Designing a minibinder against an Id-2-related protein

The target is a protein from Pseudomonadaceae, annotated as related to the DNA-binding protein inhibitor Id-2. Its site is mostly helical, mixing hydrophobic and charged side chains, and takes in the amino-terminal tail. The binder is a helical miniprotein of 92 residues.

Target sequence: MSLTAEEIDDINLLIQYDLANTQAGLKIHQREASATTVETAARLHHRGLTTMDDGGYLTSLGLEAAEHAQALVTILRAK

Starting binder: NKSGKSPPEQIKDIAEELEKKLEENIDKSREVLDEIFDETMEKVKKVVDENEFSEEELKYLEMFASKMVLMMTDAKAKLEELQAEEEEEENN

Co-folded model of the target and the binder:
């Protein structure tokens, strides 16, 4: 099993979406953001998790992934 | 039942078990994949609740947790592809 920093970046961007208000979305300003953030947003879109390669909205699959990510973050922060 | 495994080793084992179960069940159903992930979450929660983690161990935990979420996501995406193919075949 291979572990990468990119996977942490993917989860960290996913959890920035507001799961209580999915119409809020997210916008990545590609000319101002770090290369890491721009690449992460593109990976999420390529995986089918978001509607645009610069943020947009979570797809149905993306919402499930973000919910799973949030559940794990909650477990990790519990003590 | 005392394996002597460190908490990072226990989490690694859980992630490897998840990977295997997802591969074995990729063609089943969303409910089966959801059950597998829920069982995985309960195992992770037990390890986290029963142990203390150094700062380095917490980094490992975050890495494995991220991997588990993405493995589950990839499995769900693959299942959706298989189900879409079945629907198209039914319409022919």
């Amino acid at each position: 099993m291979s572990l990468t920093a990119e996977e942490i970046d993917d989860i960290n961007l996913l959890i920035q979406y507001d799961l209580a208000n999915t119409q809020a979305g997210l916008k990545i300003h590609q000319r101002e953001a770090s290369a890491t953030t721009v690449e992460t947003a593109a990976r999420l879109h390529h995986r089918g998790l978001t509607t645009m390669d610069d943020g947009g909205y979570l797809t149905s699959l993306g919402l499930e992934a973000a919910e799973h990510a949030q559940a794990l973050v909650t477990i990790l922060r519990a003590k | 039942n005392k394996s002597g495994k460190s908490p990072p080793e226990q989490i690694k084992d859980i992630a490897e078990e998840l990977e295997k179960k997802l591969e074995e069940n990729i063609d089943k159903s969303r409910e089966v994949l959801d059950e597998i992930f829920d069982e995985t979450m309960e195992k992770v929660k037990k390890v986290v609740d029963e142990n203390e983690f150094s700062e380095e161990e917490l980094k490992y935990l975050e890495m494995f947790a991220s991997k588990m979420v993405l493995m589950m996501t990839d499995a769900k995406a693959k299942l959706e592809e298989l189900q879409a193919e079945e629907e198209e075949e039914e319409n022919n």

All structures and outcomes here are computed, and none has been tested in the lab. Every mutation is in the binder, and each design is compared with the parent sequence, the best one so far.

1. Problem: What happens on mutating alanine 15 to methionine and lysine 67 to leucine? Solution: The design ranks far lower, with no reliable binding mode. In the parent, both residues touch target Met1, and Lys67 forms a salt bridge with target Glu7. Leucine cannot supply that charge, and methionine may crowd the tail.

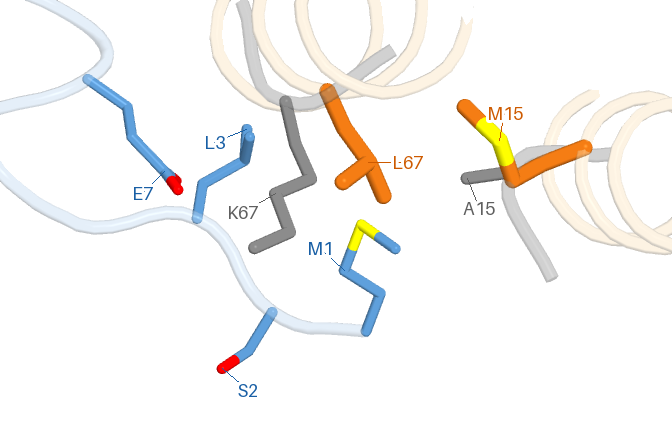
Lysine 67 to leucine and alanine 15 to methionine near target Met1, Ser2, Leu3 and Glu7, with old side chains gray, new ones orange and target residues blue. Only one of the repeated predictions is pictured each time, with dashes for its possible hydrogen bonds; the text follows the consensus of the predictions, so the two can differ.

2. Problem: How do phenylalanine 37 to leucine and valine 44 to alanine fare? Solution: Predicted binding is reduced. Leu37 still meets target His68, but Ala44 gives up valine's light touch on target Leu72 and Ile75. Shrinking both side chains may loosen the packing.

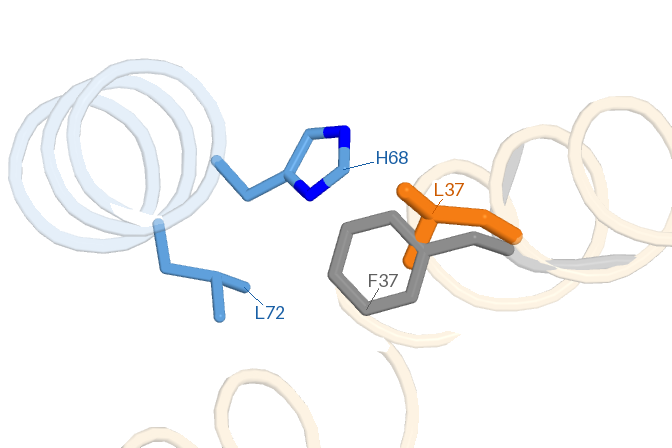
Phenylalanine 37 to leucine beside target His68 and Leu72.

3. Problem: What about glutamate 23 to lysine with serine 66 to alanine? Solution: This design comes out ahead in the prediction and becomes the parent. Ala66 keeps serine's contacts with target Glu7, Ile8 and Ile11, while position 23 stays off the interface. Binder Val48 and Asn51 gain backbone hydrogen bonds to target Lys79. Alanine favors helices and plausibly suits the isoleucines better than a hydroxyl, though either mutation could be responsible.

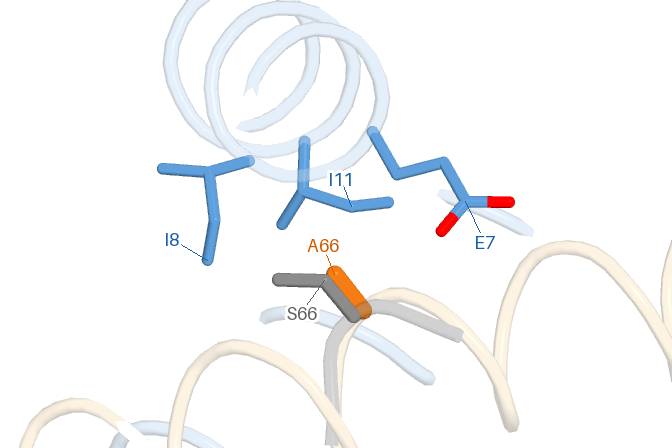
Serine 66 to alanine among target Glu7, Ile8 and Ile11.

4. Problem: Do arginine 30 to lysine and lysine 45 to glutamate make a difference? Solution: Predicted binding is essentially unchanged, so the parent stays. Lys30 forms a salt bridge with target Glu64, which arginine only brushed. Position 45 rests against target Ile75 with either charge, suggesting that its carbon stem makes the contact.

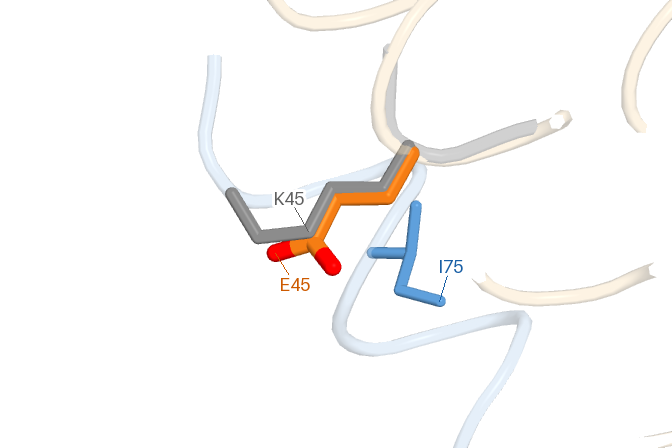
Lysine 45 to glutamate next to target Ile75.

5. Problem: What follows from glutamate 62 to lysine and valine 69 to methionine? Solution: The calculation strongly disfavors the pair and cannot place the binder with confidence. The parent's Val69 nestles among target Ile11, Ala65, His68 and Ala69, where a longer side chain may not fit. The charge reversal at position 62, near target Ile8 and Leu76, could also contribute.

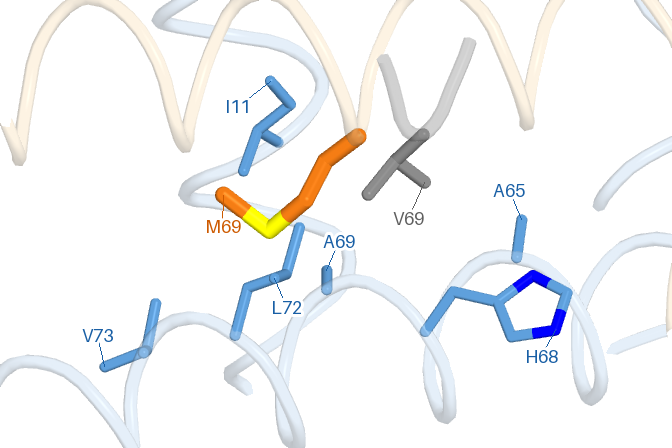
Valine 69 to methionine amid target Ile11, Ala65, His68, Ala69 and Leu72.

6. Problem: How does the binder respond to valine 48 to tyrosine and lysine 67 to arginine? Solution: Predicted affinity falls sharply. Arg67 keeps the salt bridge to target Glu7 but loses lysine's hold on target Met1, Ser2 and Leu3. Tyr48 trades target Ile75 and Lys79 for contact with target Leu76, including a hydrogen bond to its backbone. Both ends of the interface appear disturbed.

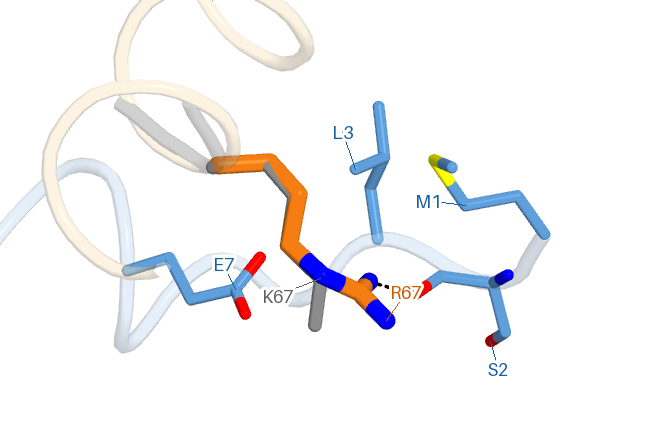
Lysine 67 to arginine near target Met1, Ser2, Leu3 and Glu7.

7. Problem: Where do alanine 15 to leucine and methionine 63 to alanine lead? Solution: The design ranks lower. Leu15 loses target Met1, as do binder Glu19 and Phe64. Ala63 retains target Leu3 and Ile8 but no longer reaches target Thr4. A weaker grip on the tail is a likely cause.

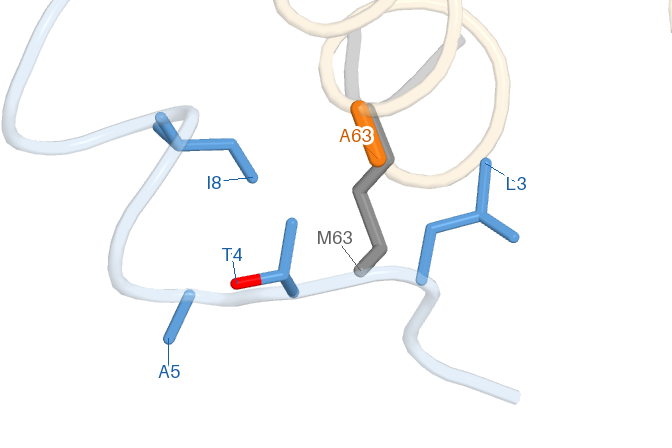
Methionine 63 to alanine beside target Leu3, Thr4 and Ile8.

8. Problem: What is the effect of tyrosine 60 to tryptophan and aspartate 74 to histidine? Solution: The design comes out far behind, and its predicted placement is uncertain. Histidine removes the negative charge that pairs with target Arg47. Tyr60 has no stable target contact in the parent, so any effect of tryptophan may be indirect.

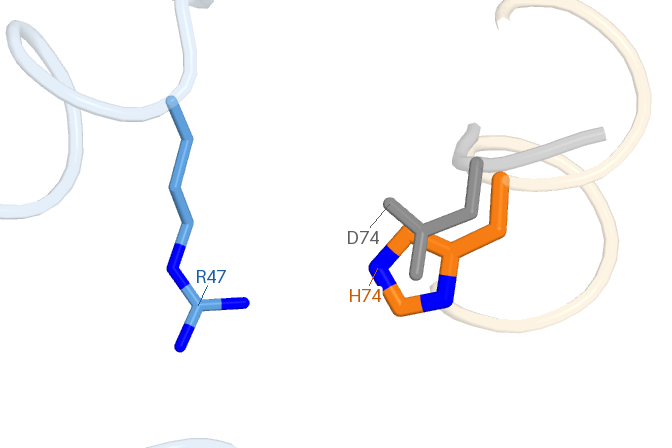
Aspartate 74 to histidine facing target Arg47.

9. Problem: And leucine 70 to glutamine with aspartate 74 to threonine? Solution: Predicted binding is greatly reduced, and no dependable complex emerges. The parent's Leu70 lies against target Glu7, Ile11 and Arg47. Glutamine makes that contact polar, while threonine gives up the neighboring salt bridge to target Arg47. Either loss could matter.

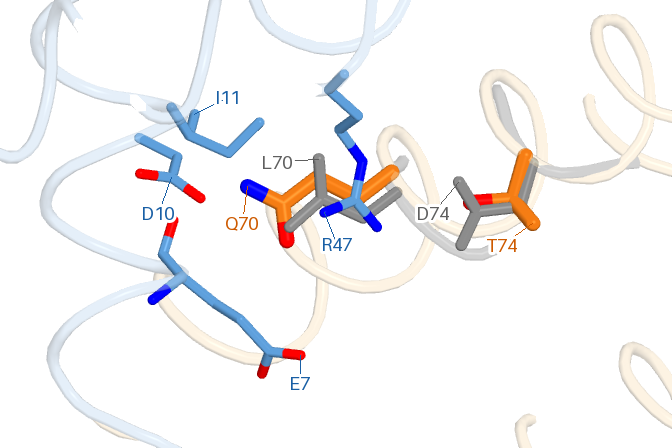
Leucine 70 to glutamine and aspartate 74 to threonine, overlaid on the parent's pose near target Glu7, Ile11 and Arg47.

10. Problem: What comes of alanine 15 to arginine and alanine 65 to valine? Solution: The design ranks much lower. Val65 adds target Leu76 to its contact with target Leu72, but Arg15 leaves target Met1, as do binder Glu19, Phe64 and Lys67. Every larger residue tried at position 15 accompanies a setback, hinting at limited room, though always alongside another mutation.

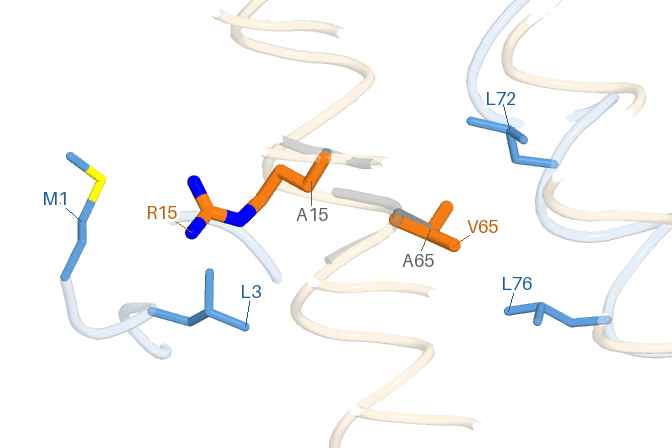
Alanine 65 to valine and alanine 15 to arginine, with target Met1, Leu3, Leu72 and Leu76.

11. Problem: How do valine 69 to glutamine and leucine 70 to phenylalanine perform? Solution: They are heavily disfavored by the calculation, which finds no trustworthy arrangement. Both parent residues contact target Ile11 in the middle of the site. A polar amide and a bulky ring probably fit there less well than the aliphatic pair.

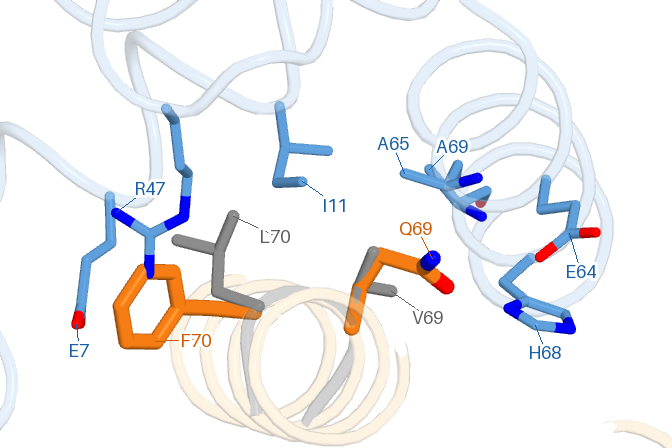
Valine 69 to glutamine and leucine 70 to phenylalanine, overlaid on the parent's pose around target Ile11, Arg47 and His68.

12. Problem: What do leucine 61 to methionine and glutamate 88 to alanine do? Solution: Predicted affinity rises, and both mutations are carried forward. Met61 keeps leucine's contact with target Leu76, now joined by binder Val48 and Leu58, while binder Glu16 reaches target Met1. Flexible methionine may let its neighbors settle closer. Position 88 stays clear of the target, but an indirect contribution remains possible.

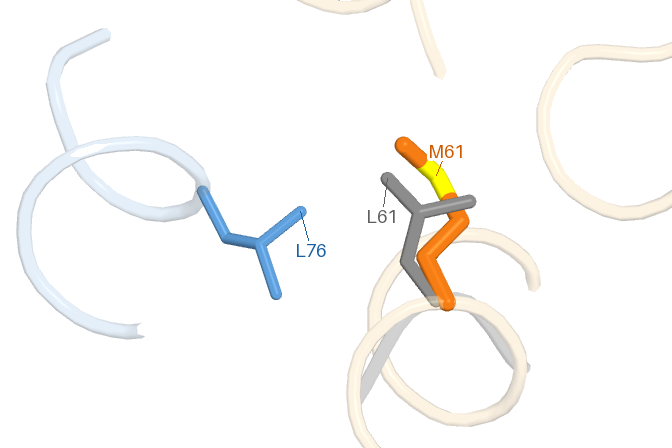
Leucine 61 to methionine against target Leu76.

13. Problem: What if we combine glutamate 19 to leucine, phenylalanine 37 to leucine and methionine 72 to tyrosine? Solution: The design ranks about level, and the parent is kept. Leu19 still touches target Met1, and Leu37 and Tyr72 still touch target His68. Position 37 loses target Leu72, perhaps offset by binder Met41 reaching target Ala71 and Ile75.

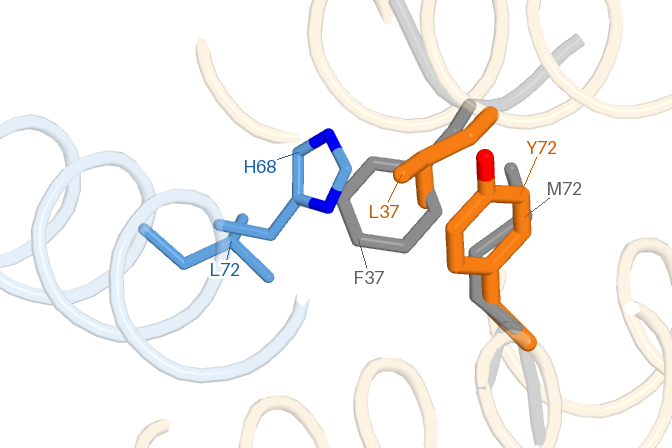
Phenylalanine 37 to leucine and methionine 72 to tyrosine near target His68 and Leu72.

14. Problem: How about glutamate 16 to aspartate and tyrosine 60 to asparagine? Solution: The pair comes out behind in the prediction. The shorter Asp16 only grazes target Met1, and Asn60 loses tyrosine's faint contact with target Leu3. Both new residues are also poorer helix formers, which may add to the cost.

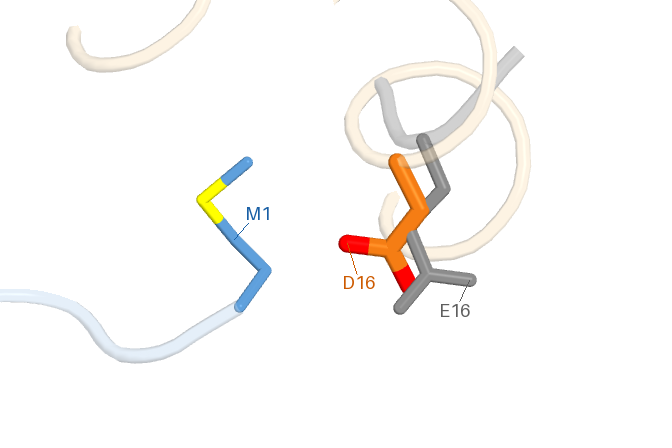
Glutamate 16 to aspartate near target Met1.

15. Problem: What results from glutamate 16 to threonine, threonine 73 to glutamate and aspartate 74 to leucine? Solution: Predicted affinity falls steeply. Thr16 retains little contact with target Met1. Glu73 exchanges target Ala65 for Leu49 and keeps target Leu61, putting a charge among hydrophobic groups. Leu74 abandons the salt bridge with target Arg47, a likely cost given the other replacements of Asp74.

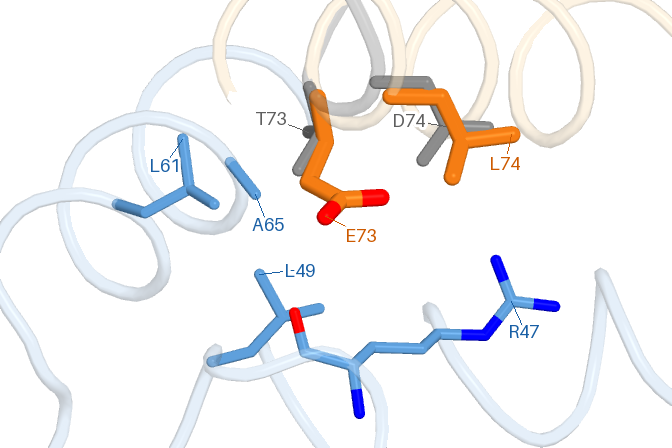
Threonine 73 to glutamate and aspartate 74 to leucine, with target Arg47, Leu49, Leu61 and Ala65.

16. Problem: How do aspartate 34 to asparagine, methionine 41 to lysine and methionine 72 to valine work together? Solution: Predicted binding is improved, making this the new parent. Lys41 preserves the contact with target Leu72, presumably through its carbon stem, while Val72 eases away from target His68. Asn34 comes just within reach of target Glu64 and His68, and binder Arg30 gains a hydrogen bond to target Ser60. Removing a negative charge near target Glu64 may help, but no mutation is tested alone.

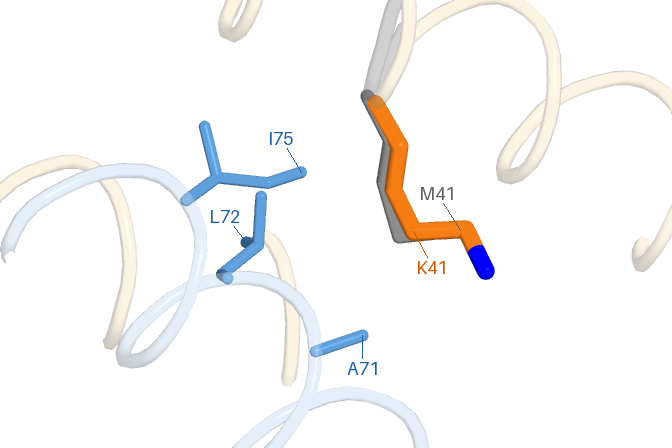
Methionine 41 to lysine beside target Ala71, Leu72 and Ile75.

17. Problem: What changes with leucine 58 to tyrosine and glutamate 62 to glutamine? Solution: The calculation shows no clear preference, so the parent stands. Tyr58 keeps target Leu76 but loses target Arg77, and Gln62 gives up glutamate's salt bridge to that arginine. The bridge seems dispensable here, unless binder Phe53's new contact with target Lys79 compensates.

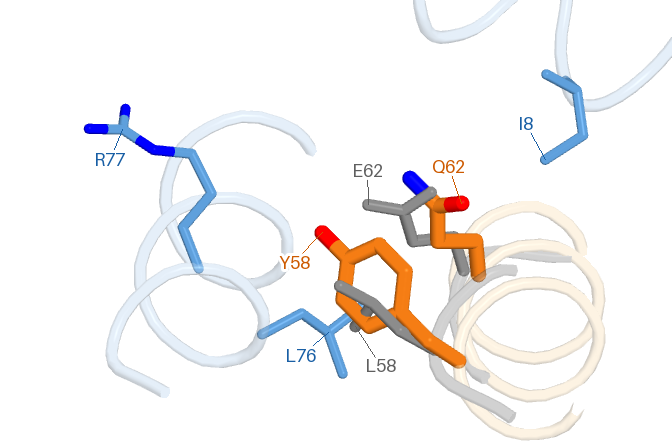
Glutamate 62 to glutamine and leucine 58 to tyrosine near target Ile8, Leu76 and Arg77.

18. Problem: What happens with glutamate 19 to isoleucine and arginine 30 to glutamine? Solution: The design ranks far lower, without a convincing docked structure. The parent's Glu19 only skims target Met1, whereas Arg30 hydrogen-bonds to target Ser60 and pairs with target Glu64. Since lysine was tolerated at position 30, the lost positive charge is a plausible cause, though isoleucine may share the blame.

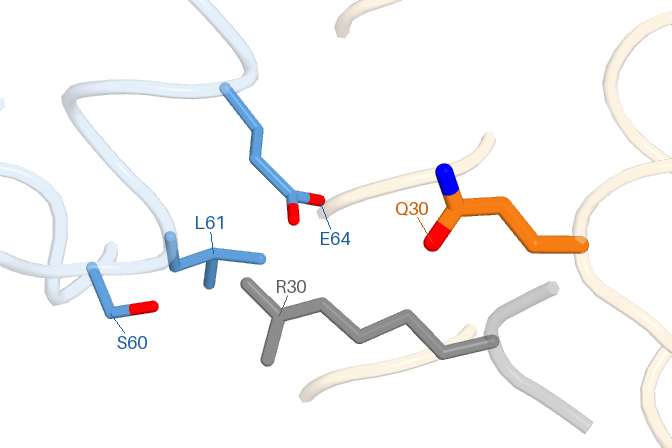
Arginine 30 to glutamine, overlaid on the parent's pose near target Ser60, Leu61 and Glu64.

The best overall is design 16, which ranks far above the start and has a confidently predicted interface. It carries glutamate 23 to lysine, aspartate 34 to asparagine, methionine 41 to lysine, leucine 61 to methionine, serine 66 to alanine, methionine 72 to valine and glutamate 88 to alanine.

Final binder: NKSGKSPPEQIKDIAEELEKKLKENIDKSREVLNEIFDETKEKVKKVVDENEFSEEELKYMEMFAAKMVLMVTDAKAKLEELQAEEEAEENN

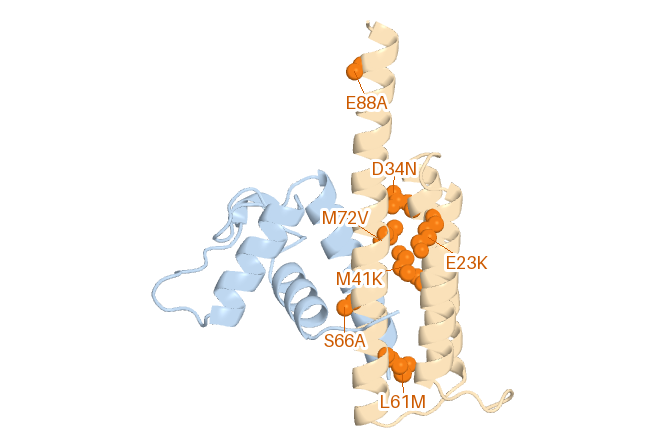
The final complex, with the target pale blue, the binder pale orange and side chains that differ from the start as orange spheres.

What does this target want? Because mutations came in groups, the lessons for single positions are inferences. The predictions favor a third binder helix that presents compact nonpolar side chains, Ala66, Val69 and Leu70, around target Ile11. At one end, binder Val48 and Met61 cover target Leu76. At the other, a small Ala15 and a long Met63 accommodate the target's tail.

Around this core, the predictions favor complementary charges: binder Lys67 for target Glu7, binder Asp74 for target Arg47, and a positive residue at position 30 for target Glu64. Binder positions 37, 45 and 72 appear more forgiving. The changes to avoid are enlarging position 15 or 48, adding bulk or polarity at 69 and 70, replacing Lys67, and removing the charge at 30 or 74.